# Side-chain replacements in a minibinder against a RusA family nuclease

Our target was a RusA family crossover junction endodeoxyribonuclease from Cyanophyceae.

Target sequence: MLPFDFVIIGRPVPHRAKDKKALKLWRGHVAATARARWGDRPPLTTKLFLQITHFYDQPVGQPDPDLDSERTIKPVLDALNGVIYQDDYQIAELDTRRRNLNGSFRVKGISVALAEGFCQGDEFLHVKVDCLRHPDSLL

Starting binder sequence: MKLEFLINGKKVLLRFERKNGKIVKYYFEVDGEIEAINKAQARIVLKLIIKAMKNGLSVSELLAEIKKKLR

This is the structural model for those sequences.
């Protein structure tokens, strides 16, 4: 049932990282986390909206981590193939965000999964999977 | 980290003091009253805040639930 969300503890490893072992472990971790949360449900077959937020840990006033959103997101999307959805081609809308865990947030809504992520203390990704929000709206 | 919620027009704050990549202290603040809490209590408070936002509870109702659950 959508919306569905979960968190993945850890710092993402970017696509084409030199440390191929770290990338493989990260992809496996993403897939294992997703399988644990998704359970026995079949992969989704419809067009989807995804939102992925990296809550990174950086002292306030220092430069954001050198993490290209496009390169850090691709391994995550690939790892979810055959778990939550059949193919990342199904993702018609993708919203990517980066937020500093040491910052301040005005919270308009929070899921149990996101709340647990904040309480864990480590960096994490929050992944939300939903139906398309405005399927007929061009703007 | 500071999480600011708006509950029926009033601000409710949950603060996580972080050092060296770890949360070392948790605080709950309403109407200028600050209360130190532990990790387990912070999880309870956060769940109750979620419930209050979903159900449209007042700050007074939220505080009553927190007091009841943190006993």
């Amino acid at each position: 049932m959508l919306p569905f969300d979960f968190v993945i503890i850890g710092r993402p490893v970017p696509h084409r990282a030199k440390d191929k072992k770290a990338l493989k472990l990260w992809r496996g971790h993403v897939a294992a986390t997703a399988r644990a949360r998704w359970g026995d449900r079949p992969p989704l077959t419809t067009k989807l909206f995804l939102q992925i937020t990296h809550f990174y840990d950086q002292p306030v006033g220092q430069p954001d981590p050198d993490l290209d959103s496009e390169r850090t997101i691709k391994p995550v999307l690939d790892a979810l193939n055959g778990v939550i959805y059949q193919d990342d081609y199904q993702i018609a809308e993708l919203d990517t965000r980066r937020r500093n865990l040491n910052g301040s947030f005005r919270v308009k809504g929070i899921s149990v999964a996101l709340a647990e992520g904040f309480c864990q203390g480590d960096e994490f990704l929050h992944v939300k999977v939903d139906c398309l929000r405005h399927p007929d709206s061009l703007l | 980290m500071k999480l600011e919620f708006l509950i029926n027009g009033k601000k409710v704050l949950l603060r996580f003091e972080r050092k060296n990549g770890k949360i070392v202290k948790y605080y709950f603040e309403v109407d200028g009253e600050i209360e130190a809490i532990n990790k387990a209590q912070a999880r309870i408070v956060l769940k109750l805040i979620i419930k209050a936002m979903k159900n449209g509870l007042s700050v007074s109702e939220l505080l009553a639930e927190i007091k009841k659950k943190l006993r």

All the structures and binding effects we will discuss were predicted by computation, and none was measured.

## 1. F16L

When introduced into the starting binder, our first reference, F16L impaired predicted binding. On binder strand 2, F16 had rested against the target's F118 and C119, which leucine only grazed. Leucine probably gave up the ring's contact surface without offering a polar interaction in return, and it was not kept.

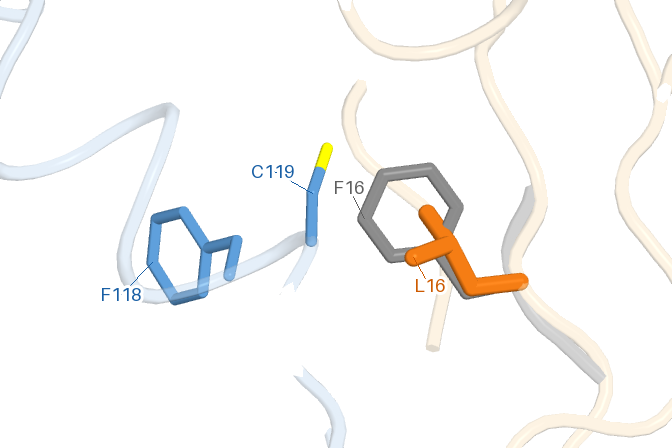
F16L near target F118 and C119, with the old side chain gray, the new one orange and target residues blue. Each close-up shows one of several predicted models, with close polar atoms joined by dashes; a bond that most other predictions lack is treated as absent in the text.

## 2. M1Y+F5M

Due to M1Y+F5M, the modelled interaction was severely undermined. On binder strand 1, M1 had touched target L101, F105 and F118, while F5 had covered target V107. The mutant could not be placed reliably and was dropped. It may have spoiled this hydrophobic fit, though we cannot single out either replacement.

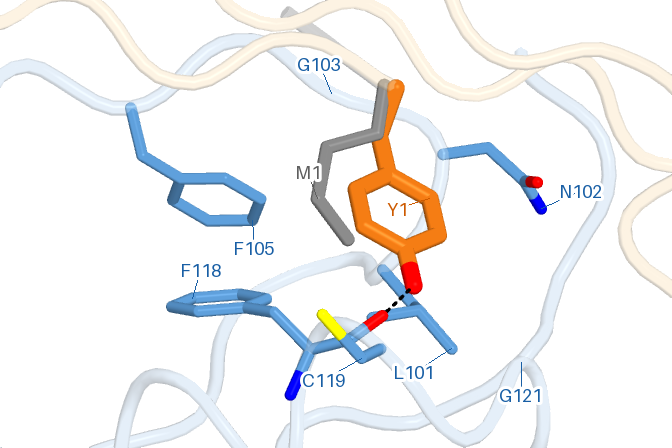
M1Y among target residues including L101, F105 and F118.

## 3. L3Y+R18K

Next came L3Y+R18K, whose predicted binding was weaker than that of the reference. On strand 1, tyrosine retained leucine's contacts with target F105, V107 and F118. On strand 2, lysine preserved arginine's salt bridge to target D57 and its hydrogen bonds, but lost target L101. Binder M1 also left target F105 and F118, so disturbed packing may explain why the reference stood.

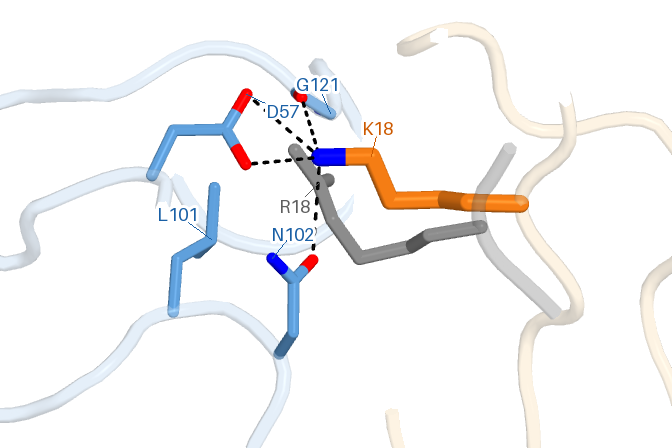
R18K with target D57, L101, N102 and G121.

## 4. V30A+S60E

The binder bearing V30A+S60E was predicted to stick about as well as the reference. Its position 30, on strand 3, and position 60, on helix 2, made no lasting contact with the target before or after, which fits that result. Neither replacement was retained.

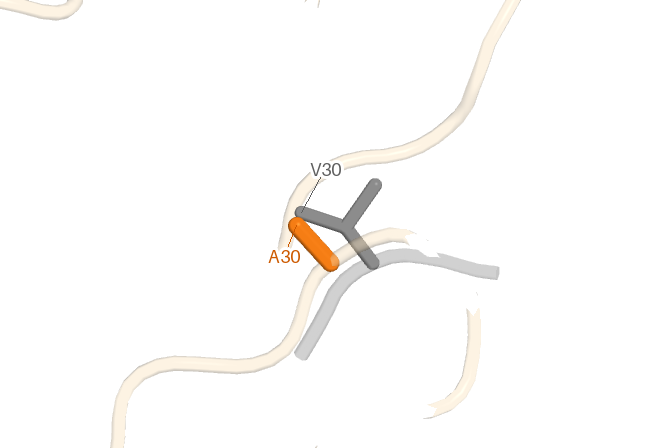
V30A, with no target residue near enough to show.

## 5. K2H+M53W

With K2H+M53W, the computed association seemed to deteriorate sharply. The backbone of binder K2 had hydrogen-bonded to target G103 and F105, while M53, on helix 1, had leaned against target K108. Bulky tryptophan might have been hard to accommodate, but without a dependable bound structure the cause stayed open. The pair was discarded.

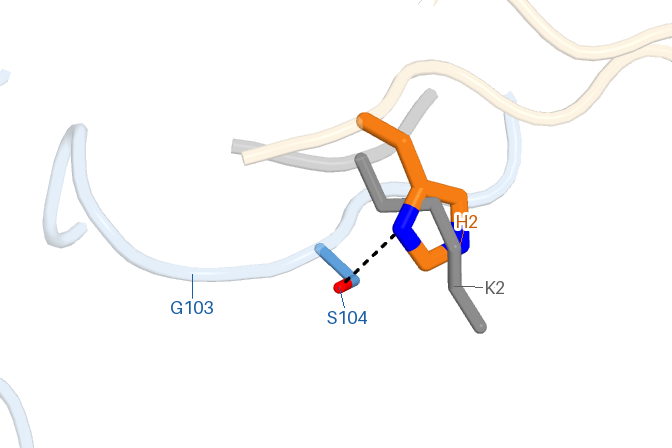
K2H beside target G103 and S104.

## 6. F16Q

Once introduced into the binder, F16Q improved predicted binding. Glutamine exchanged the ring's packing against target F118 and C119 for a hydrogen bond to the backbone of F118. Binder Y26 also gained a hydrogen bond to the target backbone at C119, and binder K47 a salt bridge to target E116, although binder M1 and R18 lost some packing.

Recall that leucine had fared poorly here. An amide can satisfy an exposed backbone group as a hydrocarbon cannot, which plausibly made the difference. This mutant became the reference.

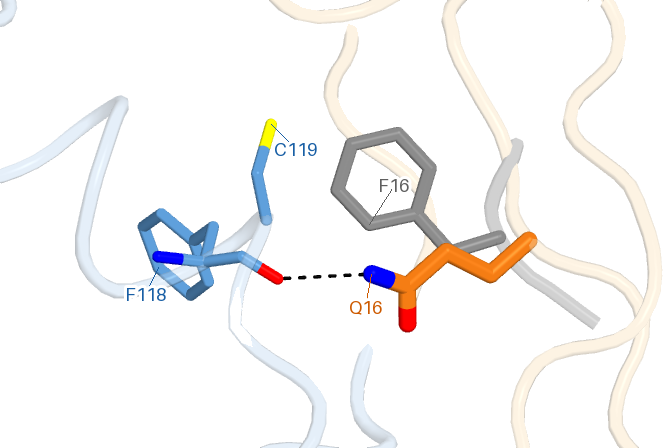
F16Q next to target F118 and C119.

## 7. L46F

Due to L46F, the predicted interaction was weakened. On binder helix 1, leucine had touched target A115, and phenylalanine reached I110, F118 and C119 as well. Binder E4 gained a salt bridge to target R106, while binder K47 lost its bridge to target E116. The broader contact did not explain the decline, and the reference kept leucine.

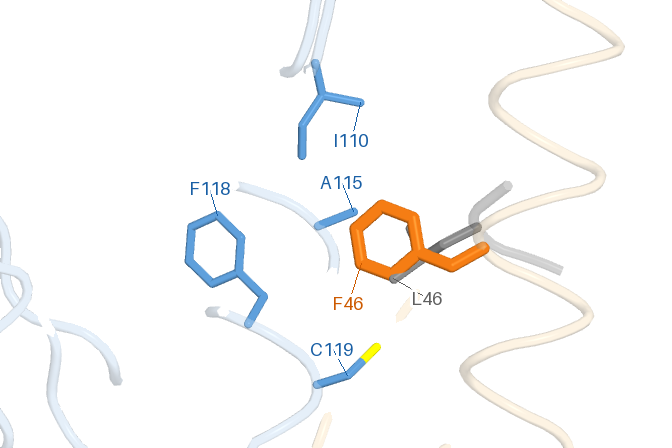
L46F amid target I110, A115, F118 and C119.

## 8. K39I

For the K39I mutant, computed binding was on par with the reference. This helix 1 residue only brushed target C119 and Q120 as lysine, and C119 as isoleucine. Binder I23 gained contact with target C119, perhaps offsetting the polar links lost by binder Y26 and K47. The reference stayed unchanged.

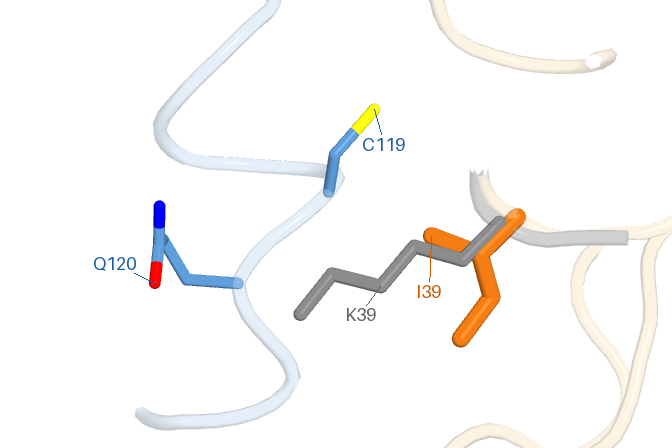
K39I near target C119 and Q120.

## 9. L3Q+Y26R

The binder bearing L3Q+Y26R was expected to stick far worse than the reference. Its L3 had nestled among target F105, V107 and F118, and Y26, on strand 3, had bonded to the target backbone at C119. Burying a polar amide among those greasy residues was probably costly, but the replacements came together and gave no trustworthy bound arrangement. Both were dropped.

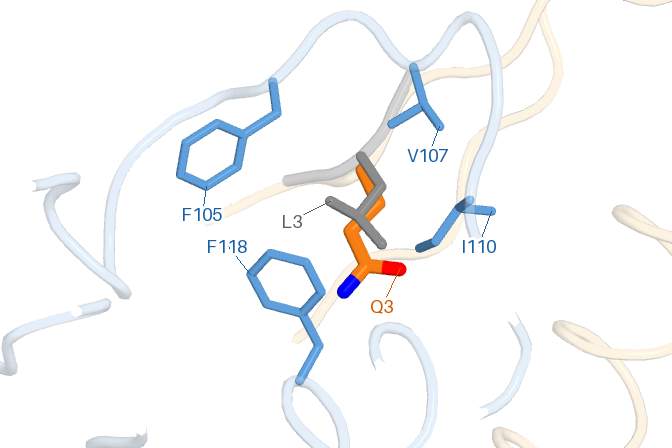
L3Q laid onto the earlier design's pose, with target F105, V107, I110 and F118.

## 10. K2S

With K2S, the modelled association seemed to deteriorate. Serine kept the backbone hydrogen bonds to target G103 and F105 and the contact with S104, so the contacts offered no explanation. Perhaps a longer side chain better supported this stretch of strand. Lysine stayed.

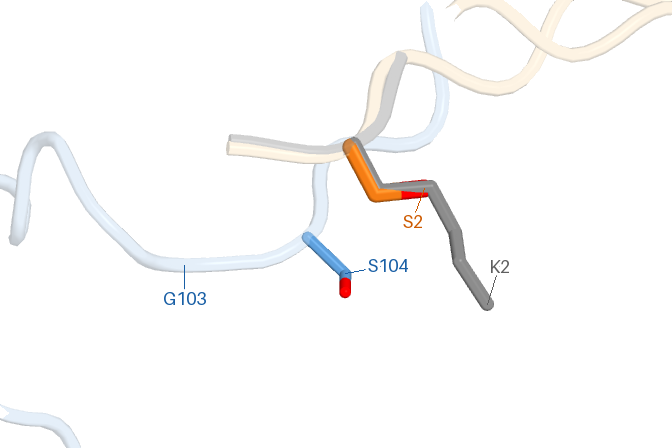
K2S alongside target G103 and S104.

## 11. M1E+K39H

When introduced together, M1E+K39H greatly impaired predicted binding. In the reference, binder M1 lay against target F118, whereas K39 only skimmed the target. No convincing complex emerged, and the pair was set aside. A charge beside a hydrophobic patch is a reasonable suspect, although M1E was never tested alone.

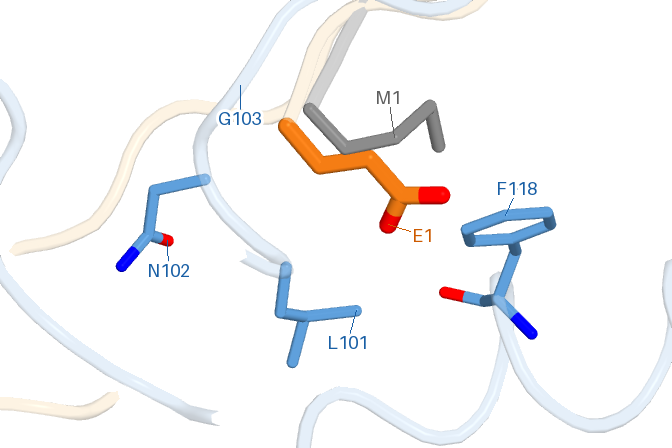
M1E with target L101, N102, G103 and F118.

## 12. Y26T+K39Y

Owing to Y26T+K39Y, the computed interaction was undermined. The new Y39 settled against target C119 and Q120, but threonine lost the hydrogen bond that Y26 had made to the backbone of C119. Binder Q16 and R18 also lost hydrogen bonds to target F118 and N102, respectively. The added packing apparently fell short of repaying those losses, and neither replacement went forward.

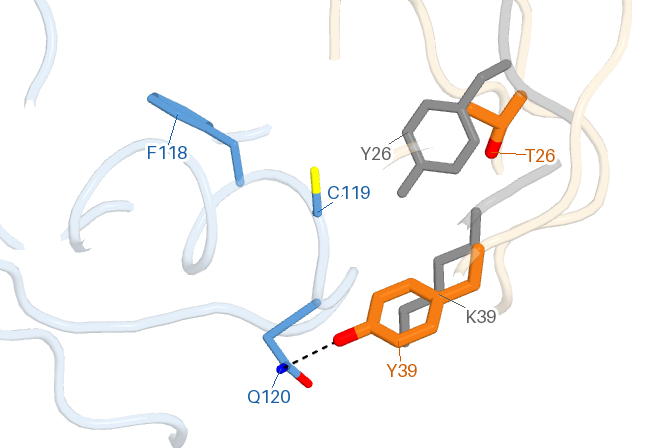
K39Y and Y26T around target F118, C119 and Q120.

## 13. I23N+R43H

We turn to I23N+R43H, whose predicted binding was weaker than the reference's. On strand 3, asparagine gave up isoleucine's contact with target G121. On helix 1, histidine still touched target E116 and C119 but lacked arginine's salt bridge to E116. Being shorter and mostly uncharged, it was probably a poorer partner for that carboxylate, though either replacement could have contributed. The reference stood.

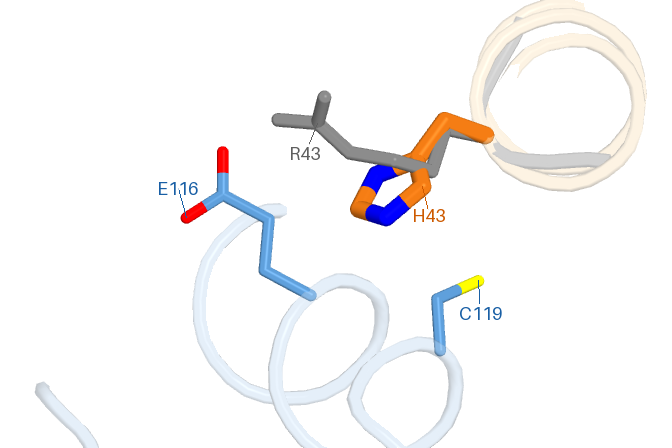
R43H facing target E116 and C119.

## 14. L46Y+M53E

The binder bearing L46Y+M53E was predicted to stick better than the reference. Both replacements lay on helix 1. Tyrosine extended leucine's contact with target A115 to I110, F118 and C119, while glutamate traded methionine's contact with target K108 for a hydrogen bond to the backbone of G109. Binder M1 and F5 also picked up target L101 and I110, respectively.

Notice that phenylalanine at position 46 had reached the same residues and fared worse. The benefit might therefore have come from the tyrosine hydroxyl, the glutamate or their combination. Both entered the new reference.

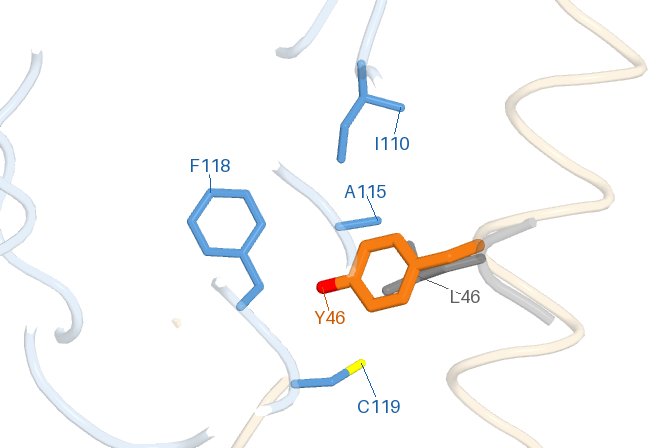
L46Y among target I110, A115, F118 and C119.

## 15. Q16L+E53D

With Q16L+E53D, the predicted association seemed to deteriorate drastically. Binder Q16 and E53 had hydrogen-bonded to the target backbone at F118 and G109. Leucine's side chain cannot make such a bond, and aspartate may have been too short to reach. That remained an inference, since the mutant's placement was uncertain, and it was discarded.

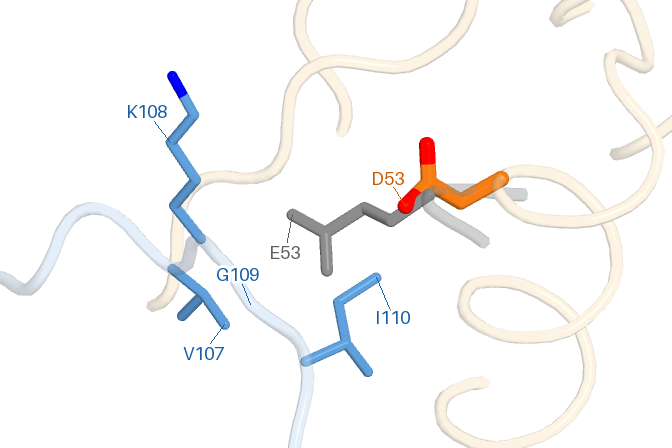
E53D near target V107, K108, G109 and I110.

## 16. K2R

When introduced into the reference, K2R had no appreciable effect on predicted binding. Arginine preserved the backbone pairing with target G103 and F105 and the contact with S104. One long, positive side chain apparently served as well as another, and lysine was retained.

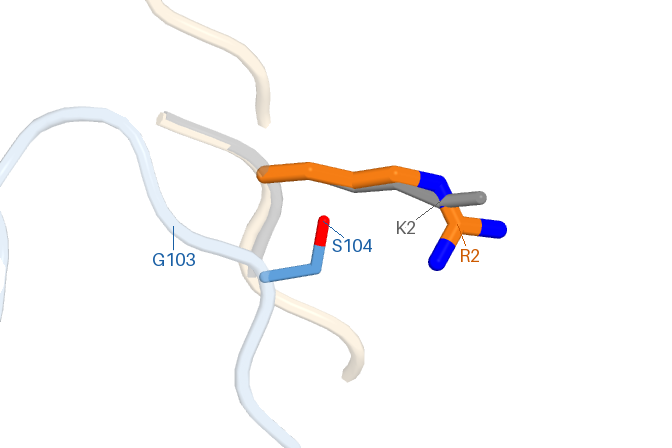
K2R next to target G103 and S104.

## 17. E4M

After E4M, the modelled interaction was essentially undisturbed. On strand 1, methionine lost glutamate's salt bridge to target R106 but still lay against that residue and kept the backbone bonds to target F105 and V107. This suggested that the charge pair added little. The reference kept E4.

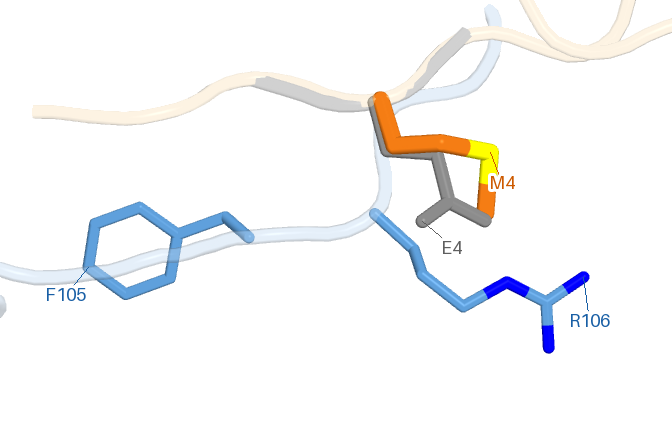
E4M beside target F105 and R106.

## 18. K39I

Here K39I was assessed again, now alongside Y46 and E53, and its predicted binding was stronger than that of the reference. In this background, lysine had hydrogen-bonded to the backbone of target C119, which isoleucine merely grazed. However, binder I23 gained contact with C119, and binder Y26 a hydrogen bond to the backbone of target F118.

The benefit may thus have been indirect. The same replacement had been neutral earlier, so its value seemed to depend on its surroundings. This time it was kept.

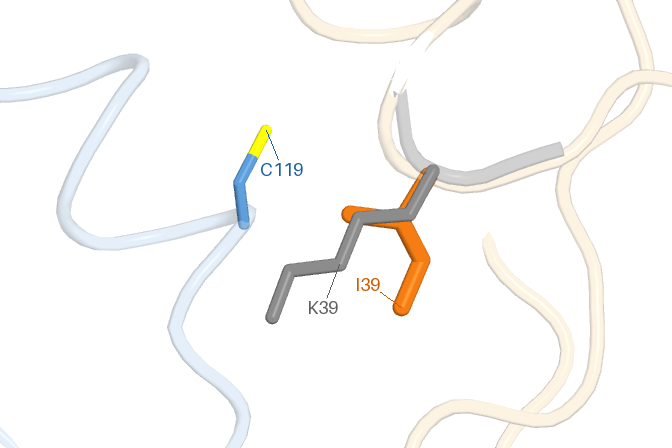
K39I with target C119.

## What the predictions favored

The best design overall carried F16Q+K39I+L46Y+M53E. It had a confidently modelled interface and was predicted to bind far better than the starting binder.

Final binder sequence: MKLEFLINGKKVLLRQERKNGKIVKYYFEVDGEIEAINIAQARIVYKLIIKAEKNGLSVSELLAEIKKKLR

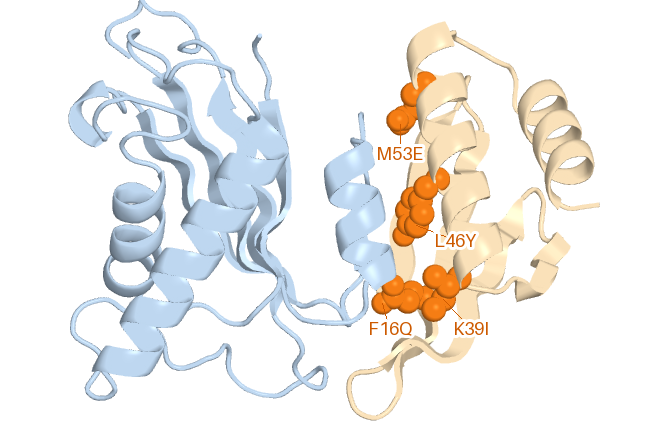
The whole final complex, with the target pale blue, the binder pale orange and side chains that differ from the start as orange spheres.

So what did this target want? The predictions favored a first binder strand that paired with the backbone of target G103, F105 and V107 through positions 2 and 4, with hydrophobic M1, L3 and F5 covering the neighboring nonpolar surface. Position 2 did better with lysine or arginine than with serine, while position 4 did not need its charge.

Around that strand, they favored polar binder side chains able to reach the target's backbone: Q16 and Y26 at F118, and E53 at G109. The binder's R18 and R43 met the target's acidic D57 and E116. Binder I23 and I50 supplied further packing, as did Y46, whose benefit was seen only together with E53. Isoleucine at position 39 helped only in that later background.

The predictions argued against leucine at binder position 16 and phenylalanine on its own at 46. Less directly, since the evidence came from paired replacements, they discouraged polar residues at 1 and 3, substitutes for the arginines at 18 and 43, and giving up I23 or Y26.